Sequence changes in a minibinder against a putative fungal reductase

The target is a putative NADPH-dependent 1-acyldihydroxyacetone phosphate reductase from leotiomyceta, possibly a single domain of it.

Target sequence: MAAKQTVLITGCSTGGIGHALALEFQARGLHVFATARSISKMASLEGLPDVTLLSLDVTSEASIAAAVAAVSEDASTGGKLDYLVNNAGGQTLGPLLDFDLKQARDMFEVNVFGAIAAVQAFAPLLIEAKGFVVNLTSITALMYPPWMGE

Starting binder sequence: SEEEERYKEVKELLKIIISALSKVDGSLFVIEVEPPDDPDDPLILIYDKDSKTSYLYDKNGEDFEPLD

Predicted structure:
């Protein structure tokens, strides 16, 4: 069997899609770098074999750089990254009339700029591994995004 | 060929993702997979969880084949 493949997943808070992805990839034999803005939001993943928890705020350049360093310096995986799964911006808010403008702006930062910044920062690792970027979106809200009132 | 092997790798990756999505809330998902150095050449999967139907397209919108 070839060396174990690796995947980093953004937005792995318990109860979310990223959390489910982390469990599935781990069950399939990949090493998972599961990430959320705070490690405490991923407590249900603690102690799983082949899962490394990292804090990652995709709107923070310093946080992204720290995550890249943690992945590249991980001895157990040889510093490889085969797949990057952008999930943190995978859903949008409900009806516009009920949302906070600050909350809407924060969601836009995650959904658009965070995904771009993460791809750019992880690209050298992904290119070296001849890997892939995965972008996951629920399309119901994308046709008429609730933040368009900004 | 190298292109065929990478296409097979992407299909296996998408199958893992669909398996995870089958276990969570939601009904319609778009999954894009692209090389990091060629983001304008994605494979796009539209997964309709309620009907358990997936539609795989390239960047030109052409239907390659069902994912399974």
């Amino acid at each position: 069997m070839a060396a174990k493949q690796t995947v980093l997943i953004t937005g792995c808070s318990t109860g979310g899609i990223g959390h489910a992805l982390a469990l599935e990839f781990q069950a399939r034999g990949l090493h998972v770098f599961a990430t959320a803005r705070s490690i405490s939001k991923m407590a249900s993943l603690e102690g799983l074999p082949d899962v490394t928890l990292l804090s990652l705020d995709v709107t923070s350049e310093a946080s992204i750089a720290a995550a890249v360093a943690a992945v590249s310096e991980d001895a157990s995986t040889g510093g490889k990254l085969d797949y990057l799964v952008n999930n943190a911006g995978g859903q949008t808010l409900g009806p516009l009339l009920d949302f906070d403008l600050k909350q809407a702006r924060d969601m836009f930062e995650v959904n658009v700029f965070g995904a771009i910044a993460a791809v750019q920062a992880f690209a050298p690792l992904l290119i070296e591994a001849k890997g892939f970027v995965v972008n996951l979106t629920s399309i119901t809200a994308l046709m008429y995004p609730p933040w368009m009132g900004e | 060929s190298e292109e065929e092997e990478r296409y097979k790798e992407v299909k296996e990756l998408l199958k893992i993702i669909i398996s995870a999505l089958s276990k969570v809330d939601g009904s319609l998902f778009v999954i894009e997979v692209e090389p990091p150095d060629d983001p304008d050449d994605p494979l796009i999967l539209i997964y309709d969880k309620d009907s358990k139907t997936s539609y795989l397209y390239d960047k030109n919108g052409e239907d390659f084949e069902p994912l399974d």

All structures and outcomes here are computed predictions, and none has been tested in the laboratory.

With the starting binder as the reference, trial 1 makes L21->Y + F29->W + P35->G. Binder L21 and F29 both rest against target L136, and P35 against target F132. The variant scores far below the reference. Y21 shifts to target I17, W29 shifts to target Q91, T137 and S138, and G35 hardly reaches the target. The larger rings may not fit around L136, while glycine may loosen the binder's first strand.

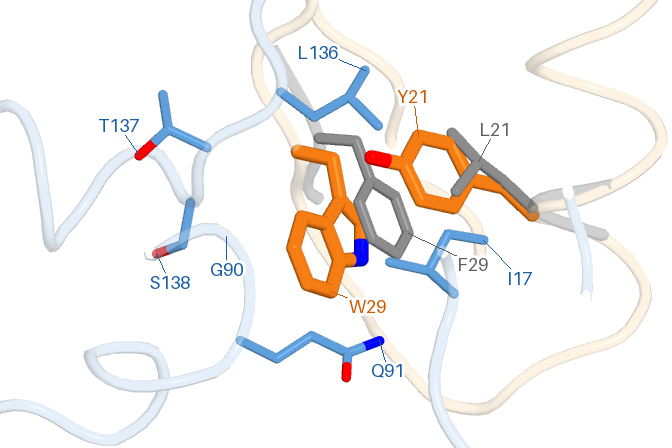
F29->W and L21->Y near target I17, Q91, L136, T137 and S138, with old side chains gray, new ones orange and target residues blue. Only one of the repeated predictions is pictured each time, with dashes for its possible hydrogen bonds; some don't hold up in repeat predictions, and the text doesn't count them.

Trial 2 tests E32->N, at a strand position whose backbone hydrogen-bonds to that of target N135. The change is predicted to be neutral and is not kept. The bond persists, presumably because it does not involve the side chain.

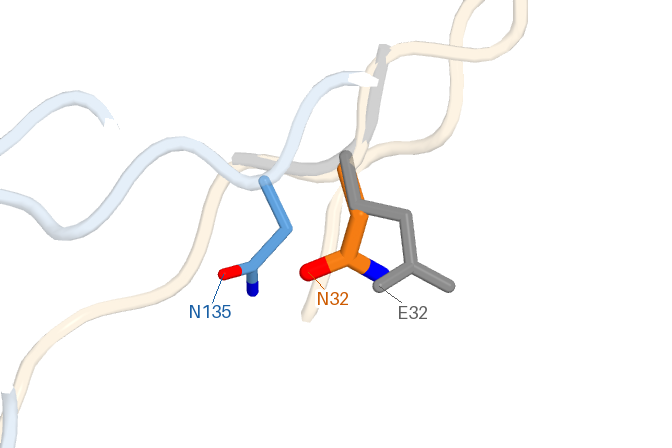
E32->N beside target N135.

Trial 3 combines L13->I + I31->N + E34->V. L13, on the binder's first helix, touches target F25, Y83 and V134; on the strand, I31 meets target L136 and E34 pairs with the backbone of target V133. The predicted effect is strongly negative. The pairing survives, but I13 loses V134. N31 still meets L136, although binder L21 no longer does. Altered branching and a polar amide probably both suit this nonpolar surface poorly.

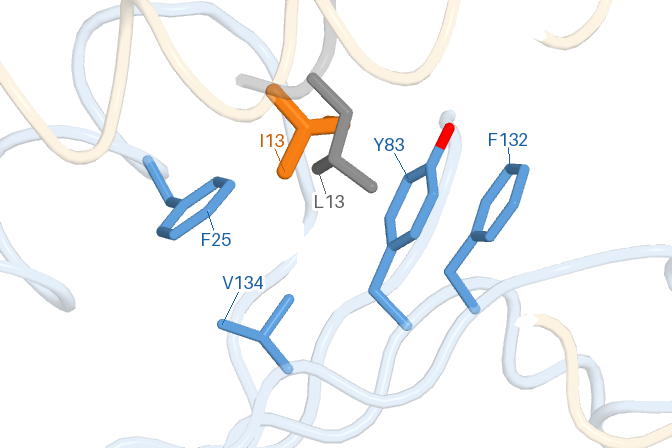
L13->I among target F25, Y83, F132 and V134.

In trial 4 the changes are K15->Y + L21->I + E32->D. K15 grazes target R28, binder L21 contacts target L136, and E32 pairs with target N135. The set is predicted to impair binding. Y15 and D32 behave much like their predecessors, while I21 only brushes target I17 and L136, making looser packing there a plausible cause.

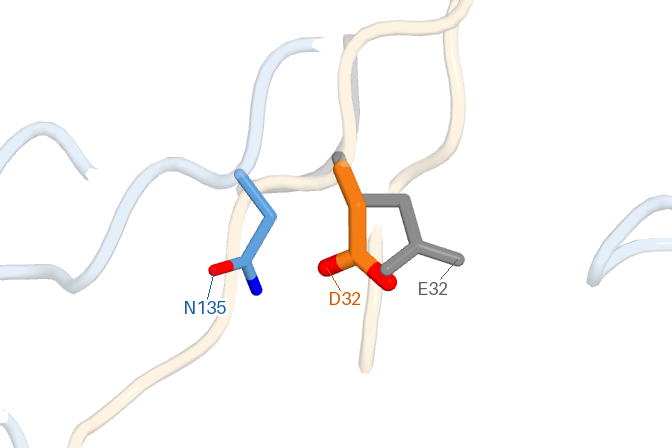
E32->D next to target N135.

Trial 5 introduces R6->N + E9->Y + D37->T. The helix residues R6 and E9 lie against target F132, E9 also hydrogen-bonds to target Y83, and the loop residue D37 touches target I127. This scores below the reference. N6 still reaches F132, but Y9 loses the hydrogen bond and most of its packing, and T37 has no lasting partner. Either loss could contribute.

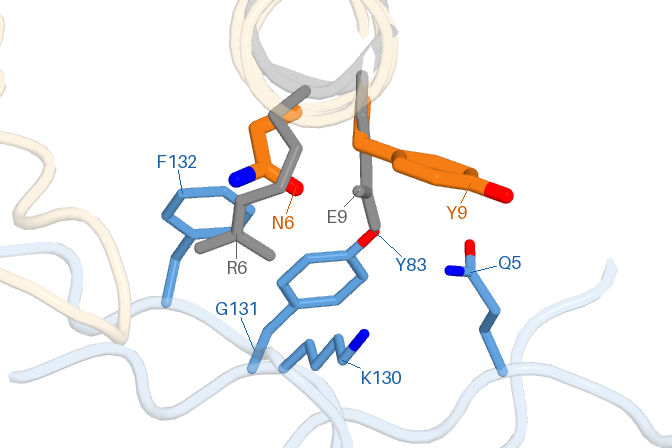
E9->Y and R6->N near target Q5, Y83 and F132.

Trial 6 is S19->A, at a helix serine that hydrogen-bonds to target E24 and R28. It scores level with the reference, which stays. A19 still touches E24 but makes neither bond, suggesting that those bonds add little over contact with water.

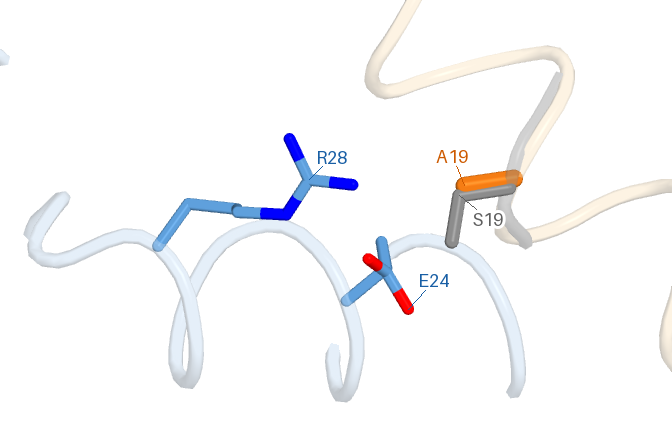
S19->A facing target E24 and R28.

Trial 7 applies A20->E + L21->I + E32->K. Binder A20 sits against target L21 and E24, binder L21 against target L136, and E32 along target N135. The combination is predicted to be highly deleterious. E20 places a negative charge near target E24, I21 moves to target I17, and K32 keeps the backbone bond. Further along the helix, E9 loses its bond to target Y83 and L13 loses target V134. Repulsion and added bulk may be displacing the helix.

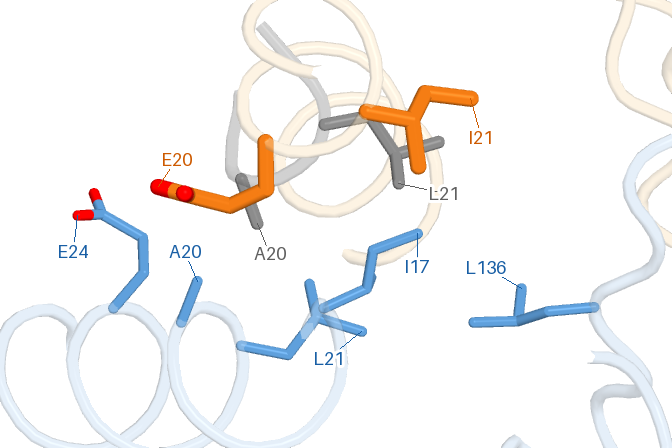
A20->E and L21->I with target I17, A20, L21, E24 and L136.

Trial 8 makes V10->I, where the helix meets target F132. Predicted binding is essentially unchanged, so valine stays. I10 touches the same ring, and its extra carbon apparently finds nothing more to cover.

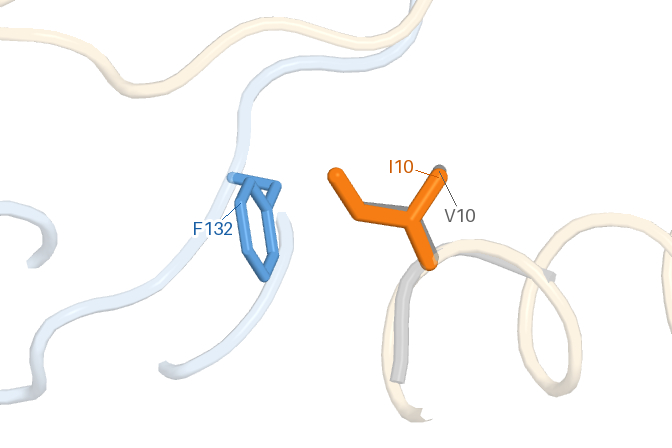
V10->I against target F132.

Trial 9 brings together R6->Q + E34->I + L67->I. R6 contacts target F132, E34 pairs with target V133, and the loop residue L67 has no stable target contact. The net predicted effect is neutral, and nothing is carried forward. Q6 retains F132 and I34 adds packing against V133. However, binder V33 loses target V134, and P36 trades target L126 and I127 for K130 and F132. Gains and losses may cancel.

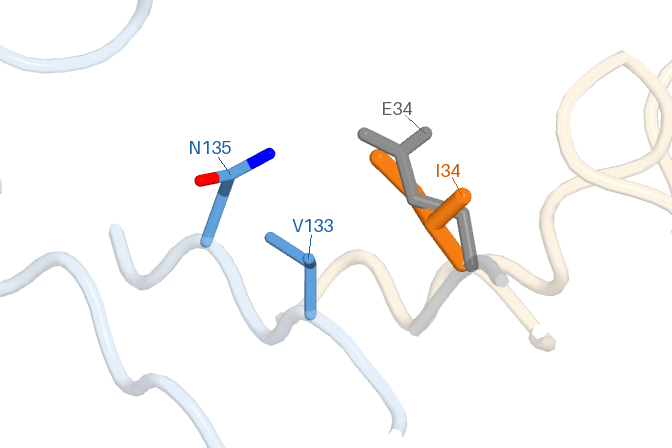
E34->I alongside target V133 and N135.

Trial 10 tests I17->L + E32->M + E34->D. Binder I17 nestles among target L21, F25 and V134, while the two glutamates pair with target N135 and V133. The predicted effect is negative. Both backbone bonds remain, but L17 loses target L21. Leucine may fit this patch less well, and aspartate generally favors strands less than glutamate does.

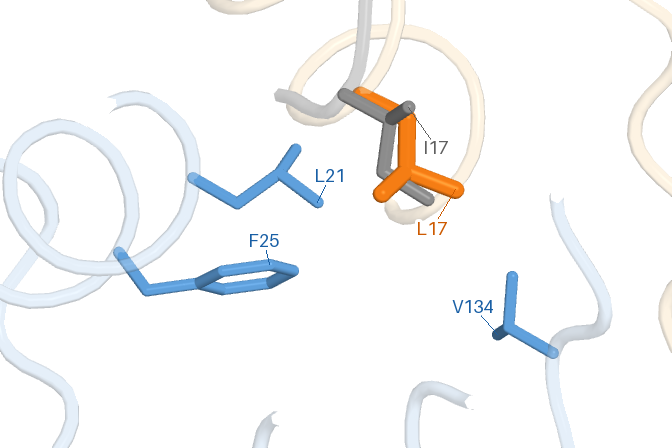
I17->L among target L21, F25 and V134.

In trial 11, K23->E reverses the charge of a helix residue that forms a salt bridge with target E24. The variant scores about the same as the reference and is set aside. E23 makes no persistent contact, so the bridge appears dispensable, perhaps because either side chain can turn toward water.

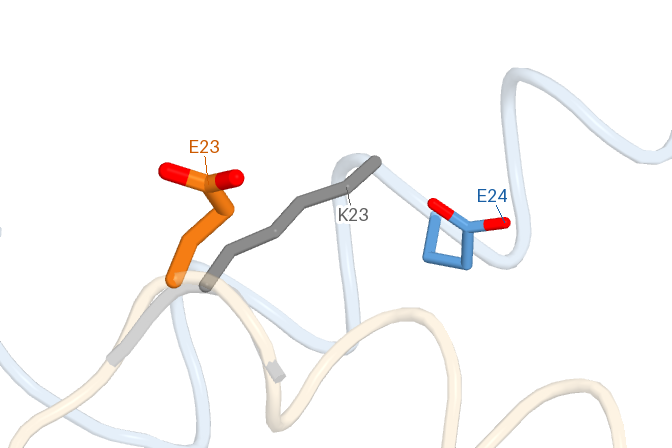
K23->E near target E24.

Trial 12 makes E2->G at the start of the helix, where the glutamate only skims target K130. It is predicted to be neutral and is not adopted. Even that faint contact disappears, suggesting that it contributes little.

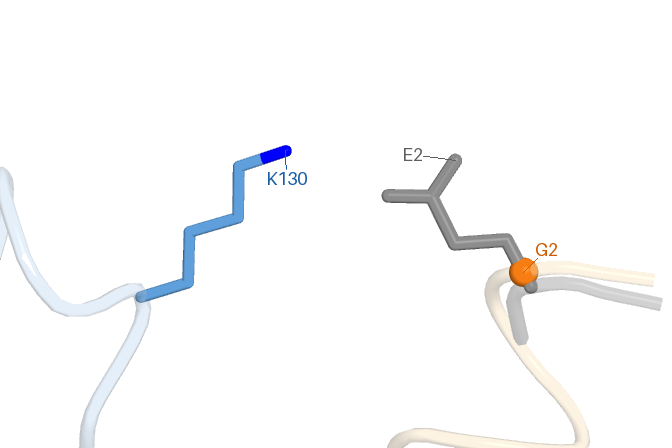
E2->G near target K130.

Trial 13 combines S19->A + P36->Q + I44->T. S19 bonds to target E24 and R28, the loop residue P36 leans on target L126 and I127, and I44, in the second strand, has no regular target partner. The set is predicted to improve binding and becomes the reference. Q36 keeps proline's partners, adds target G131, F132 and V133, and forms a backbone hydrogen bond with G131. Binder S27 gains a bond to target T140, while D37 loses target I127. Unlike proline, glutamine has a backbone NH, which may let the strand pairing extend. S19->A is neutral alone, but the effect of Q36 cannot be separated from that of T44, even though T44 stays off the interface.

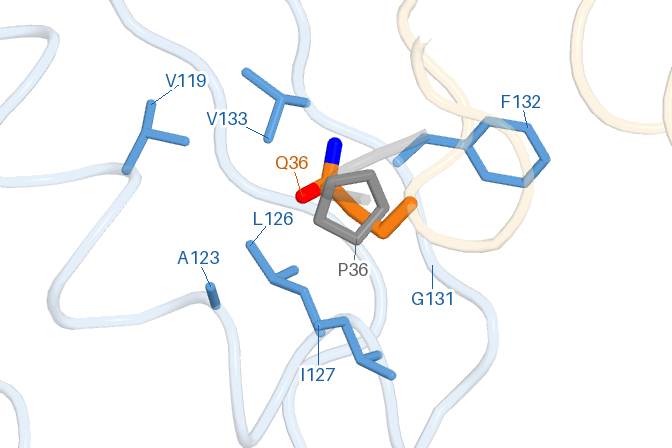
P36->Q with target L126, I127, G131, F132 and V133.

Trial 14 applies L13->S + I16->V + E32->M to this new reference. L13 contacts target F25, Y83 and V134, I16 contacts target E24, F25 and R28, and E32 now hydrogen-bonds to target N135 beyond its backbone pairing. The variant scores far below the reference. S13 bonds to Y83 but abandons F25 and V134, and binder I17 also loses V134. V16 keeps its partners, and M32 retains only the pairing. As in trial 3, a poorly filled hydrophobic center is a likely cause.

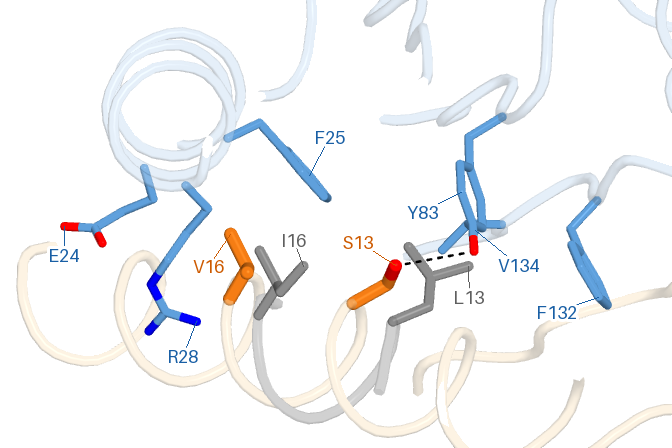
I16->V and L13->S facing target E24, F25, R28, Y83 and V134.

Trial 15 is N60->D, in a binder loop, at a residue without sustained target contact. The change is predicted to be deleterious. D60 does not engage the target either, so the contacts do not explain the result.

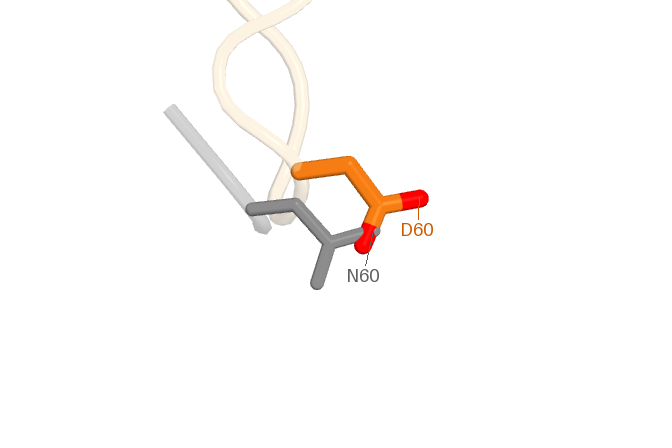
N60->D, with no target residue close enough to show.

Trial 16 makes A20->S + E34->S + Q36->Y. Binder A20 touches target A20, L21 and E24, E34 pairs with target V133, and Q36 spans target L126, I127 and G131 through V133. The predicted effect is negative. Both serines preserve the existing contacts, but binder L21 loses target L136. Y36 keeps the G131 bond while leaving F132 and V133 for target V119 and A123. That move away from the target strand may be costly, as may a hydroxyl in the snug site of binder residue 20.

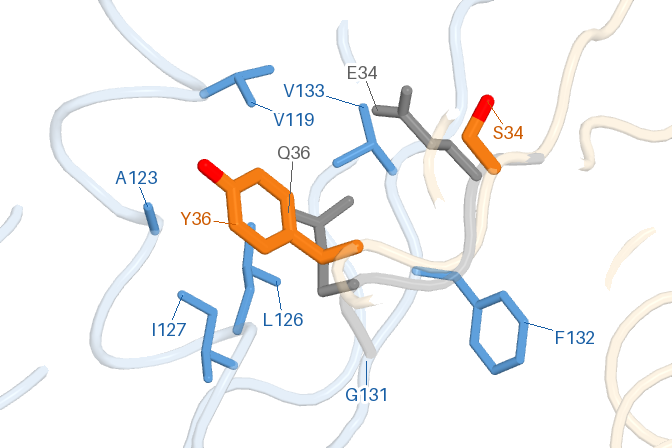
Q36->Y and E34->S near target V119, A123, L126, I127, G131 and V133.

Trial 17 introduces V24->W + L28->E + V30->E. The loop residue V24 touches target I17, while L28 and V30 both cover target I139 and pair with the backbones of target I139 and T137, respectively. The set is predicted to impair binding severely. W24 reaches target G16 and I17. E28 loses its backbone bonds, E30 keeps its pairing but leaves I139, and the bond from S27 to target T140 disappears. Two carboxylates probably make poor neighbors for an isoleucine and for each other, fraying this end of the strand.

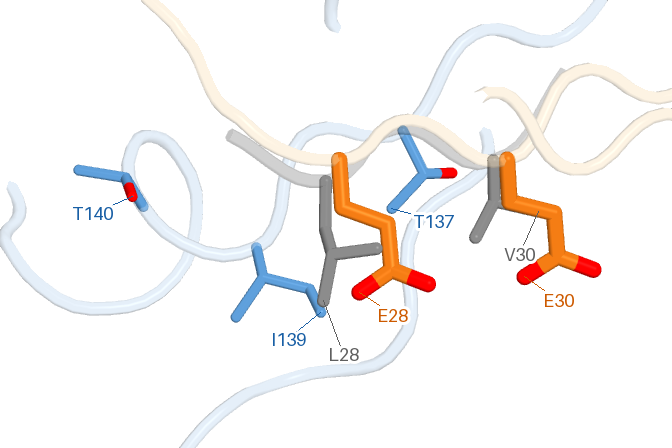
V30->E and L28->E beside target T137, I139 and T140.

Trial 18 tests E34->I alone, at the position paired with target V133. It is predicted to be beneficial and joins the reference. I34 makes the same backbone bond with no added contact, so the contacts offer no explanation. Its beta-branched side chain may stabilize the strand. If so, the accompanying changes or the earlier reference may mask that benefit in trial 9, and likewise for valine in trial 3.

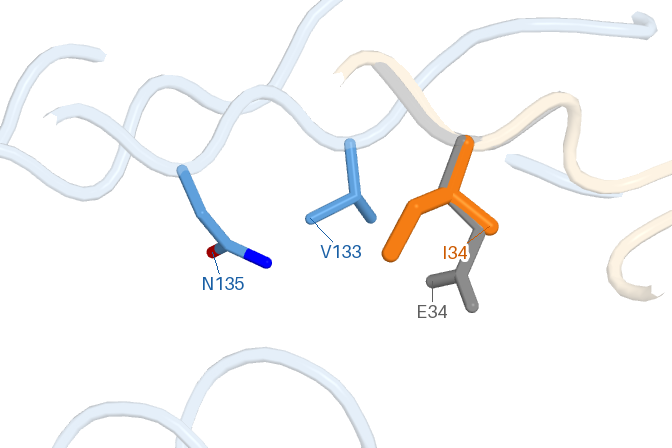
E34->I next to target V133 and N135.

Trial 19 makes E9->R, where the glutamate hydrogen-bonds to target Q5 and Y83 and lies against target F132. It scores on a par with the reference, and E9 stays. R9 keeps F132 and bonds instead to the backbone of target K130, while binder L13 gains contact with F132. One polar attachment seems to replace another.

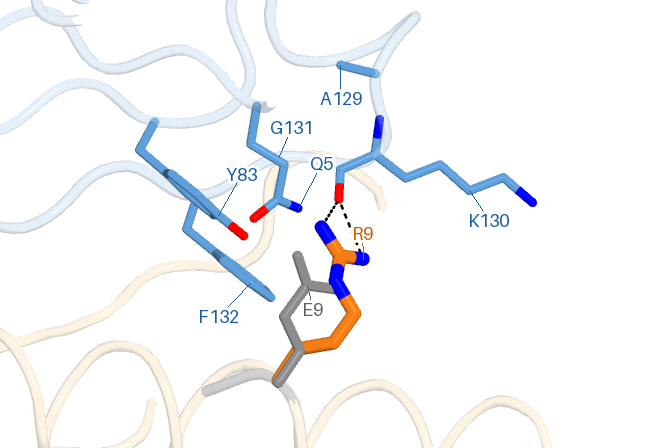
E9->R among target Q5, Y83, K130 and F132.

The best design is that of trial 18, carrying S19->A + E34->I + P36->Q + I44->T. It scores far above the starting binder, and its interface is predicted with confidence.

Final binder sequence: SEEEERYKEVKELLKIIIAALSKVDGSLFVIEVIPQDDPDDPLTLIYDKDSKTSYLYDKNGEDFEPLD

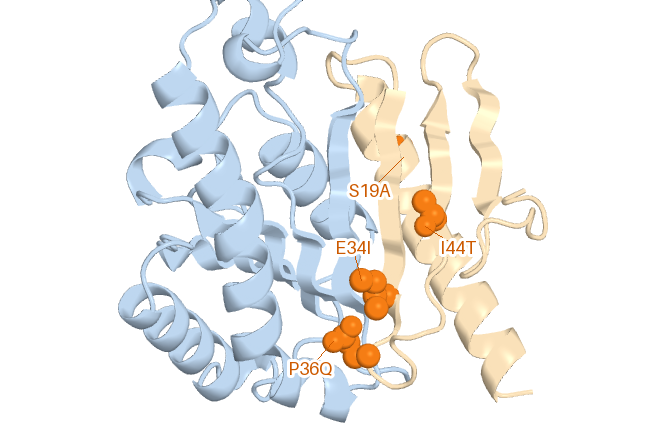
The final complex, with the target pale blue, the binder pale orange and side chains that differ from the start as orange spheres.

The predictions favor a binder that lays a helix over the target's hydrophobic L21, F25, Y83 and V134 and pairs a strand with the target backbone from G131 to I139. On the binder helix, they favor L13, I16 and I17, a small A20, and L21 directed at target L136. Shape seems to matter, since every variant that swaps leucine and isoleucine at 13, 17 or 21 scores lower, although each carries other changes too.

On the binder strand, the preferred pattern is nonpolar: L28 and V30 near target I139, F29 and I31 on target L136, and V33 and P35 on target F132. Isoleucine at 34 is the only change predicted to help alone, while glutamine at 36 extends the backbone bonding as part of a beneficial set. Binder positions 2, 9, 10, 19, 23 and 32 each tolerate the single change tried.

The predictions argue against polar residues at binder positions 13 and 31, larger rings at 21 and 29, and acidic residues at 20, 28 and 30, all judged from combined changes. They also disfavor aspartate at 60, despite its distance from the target.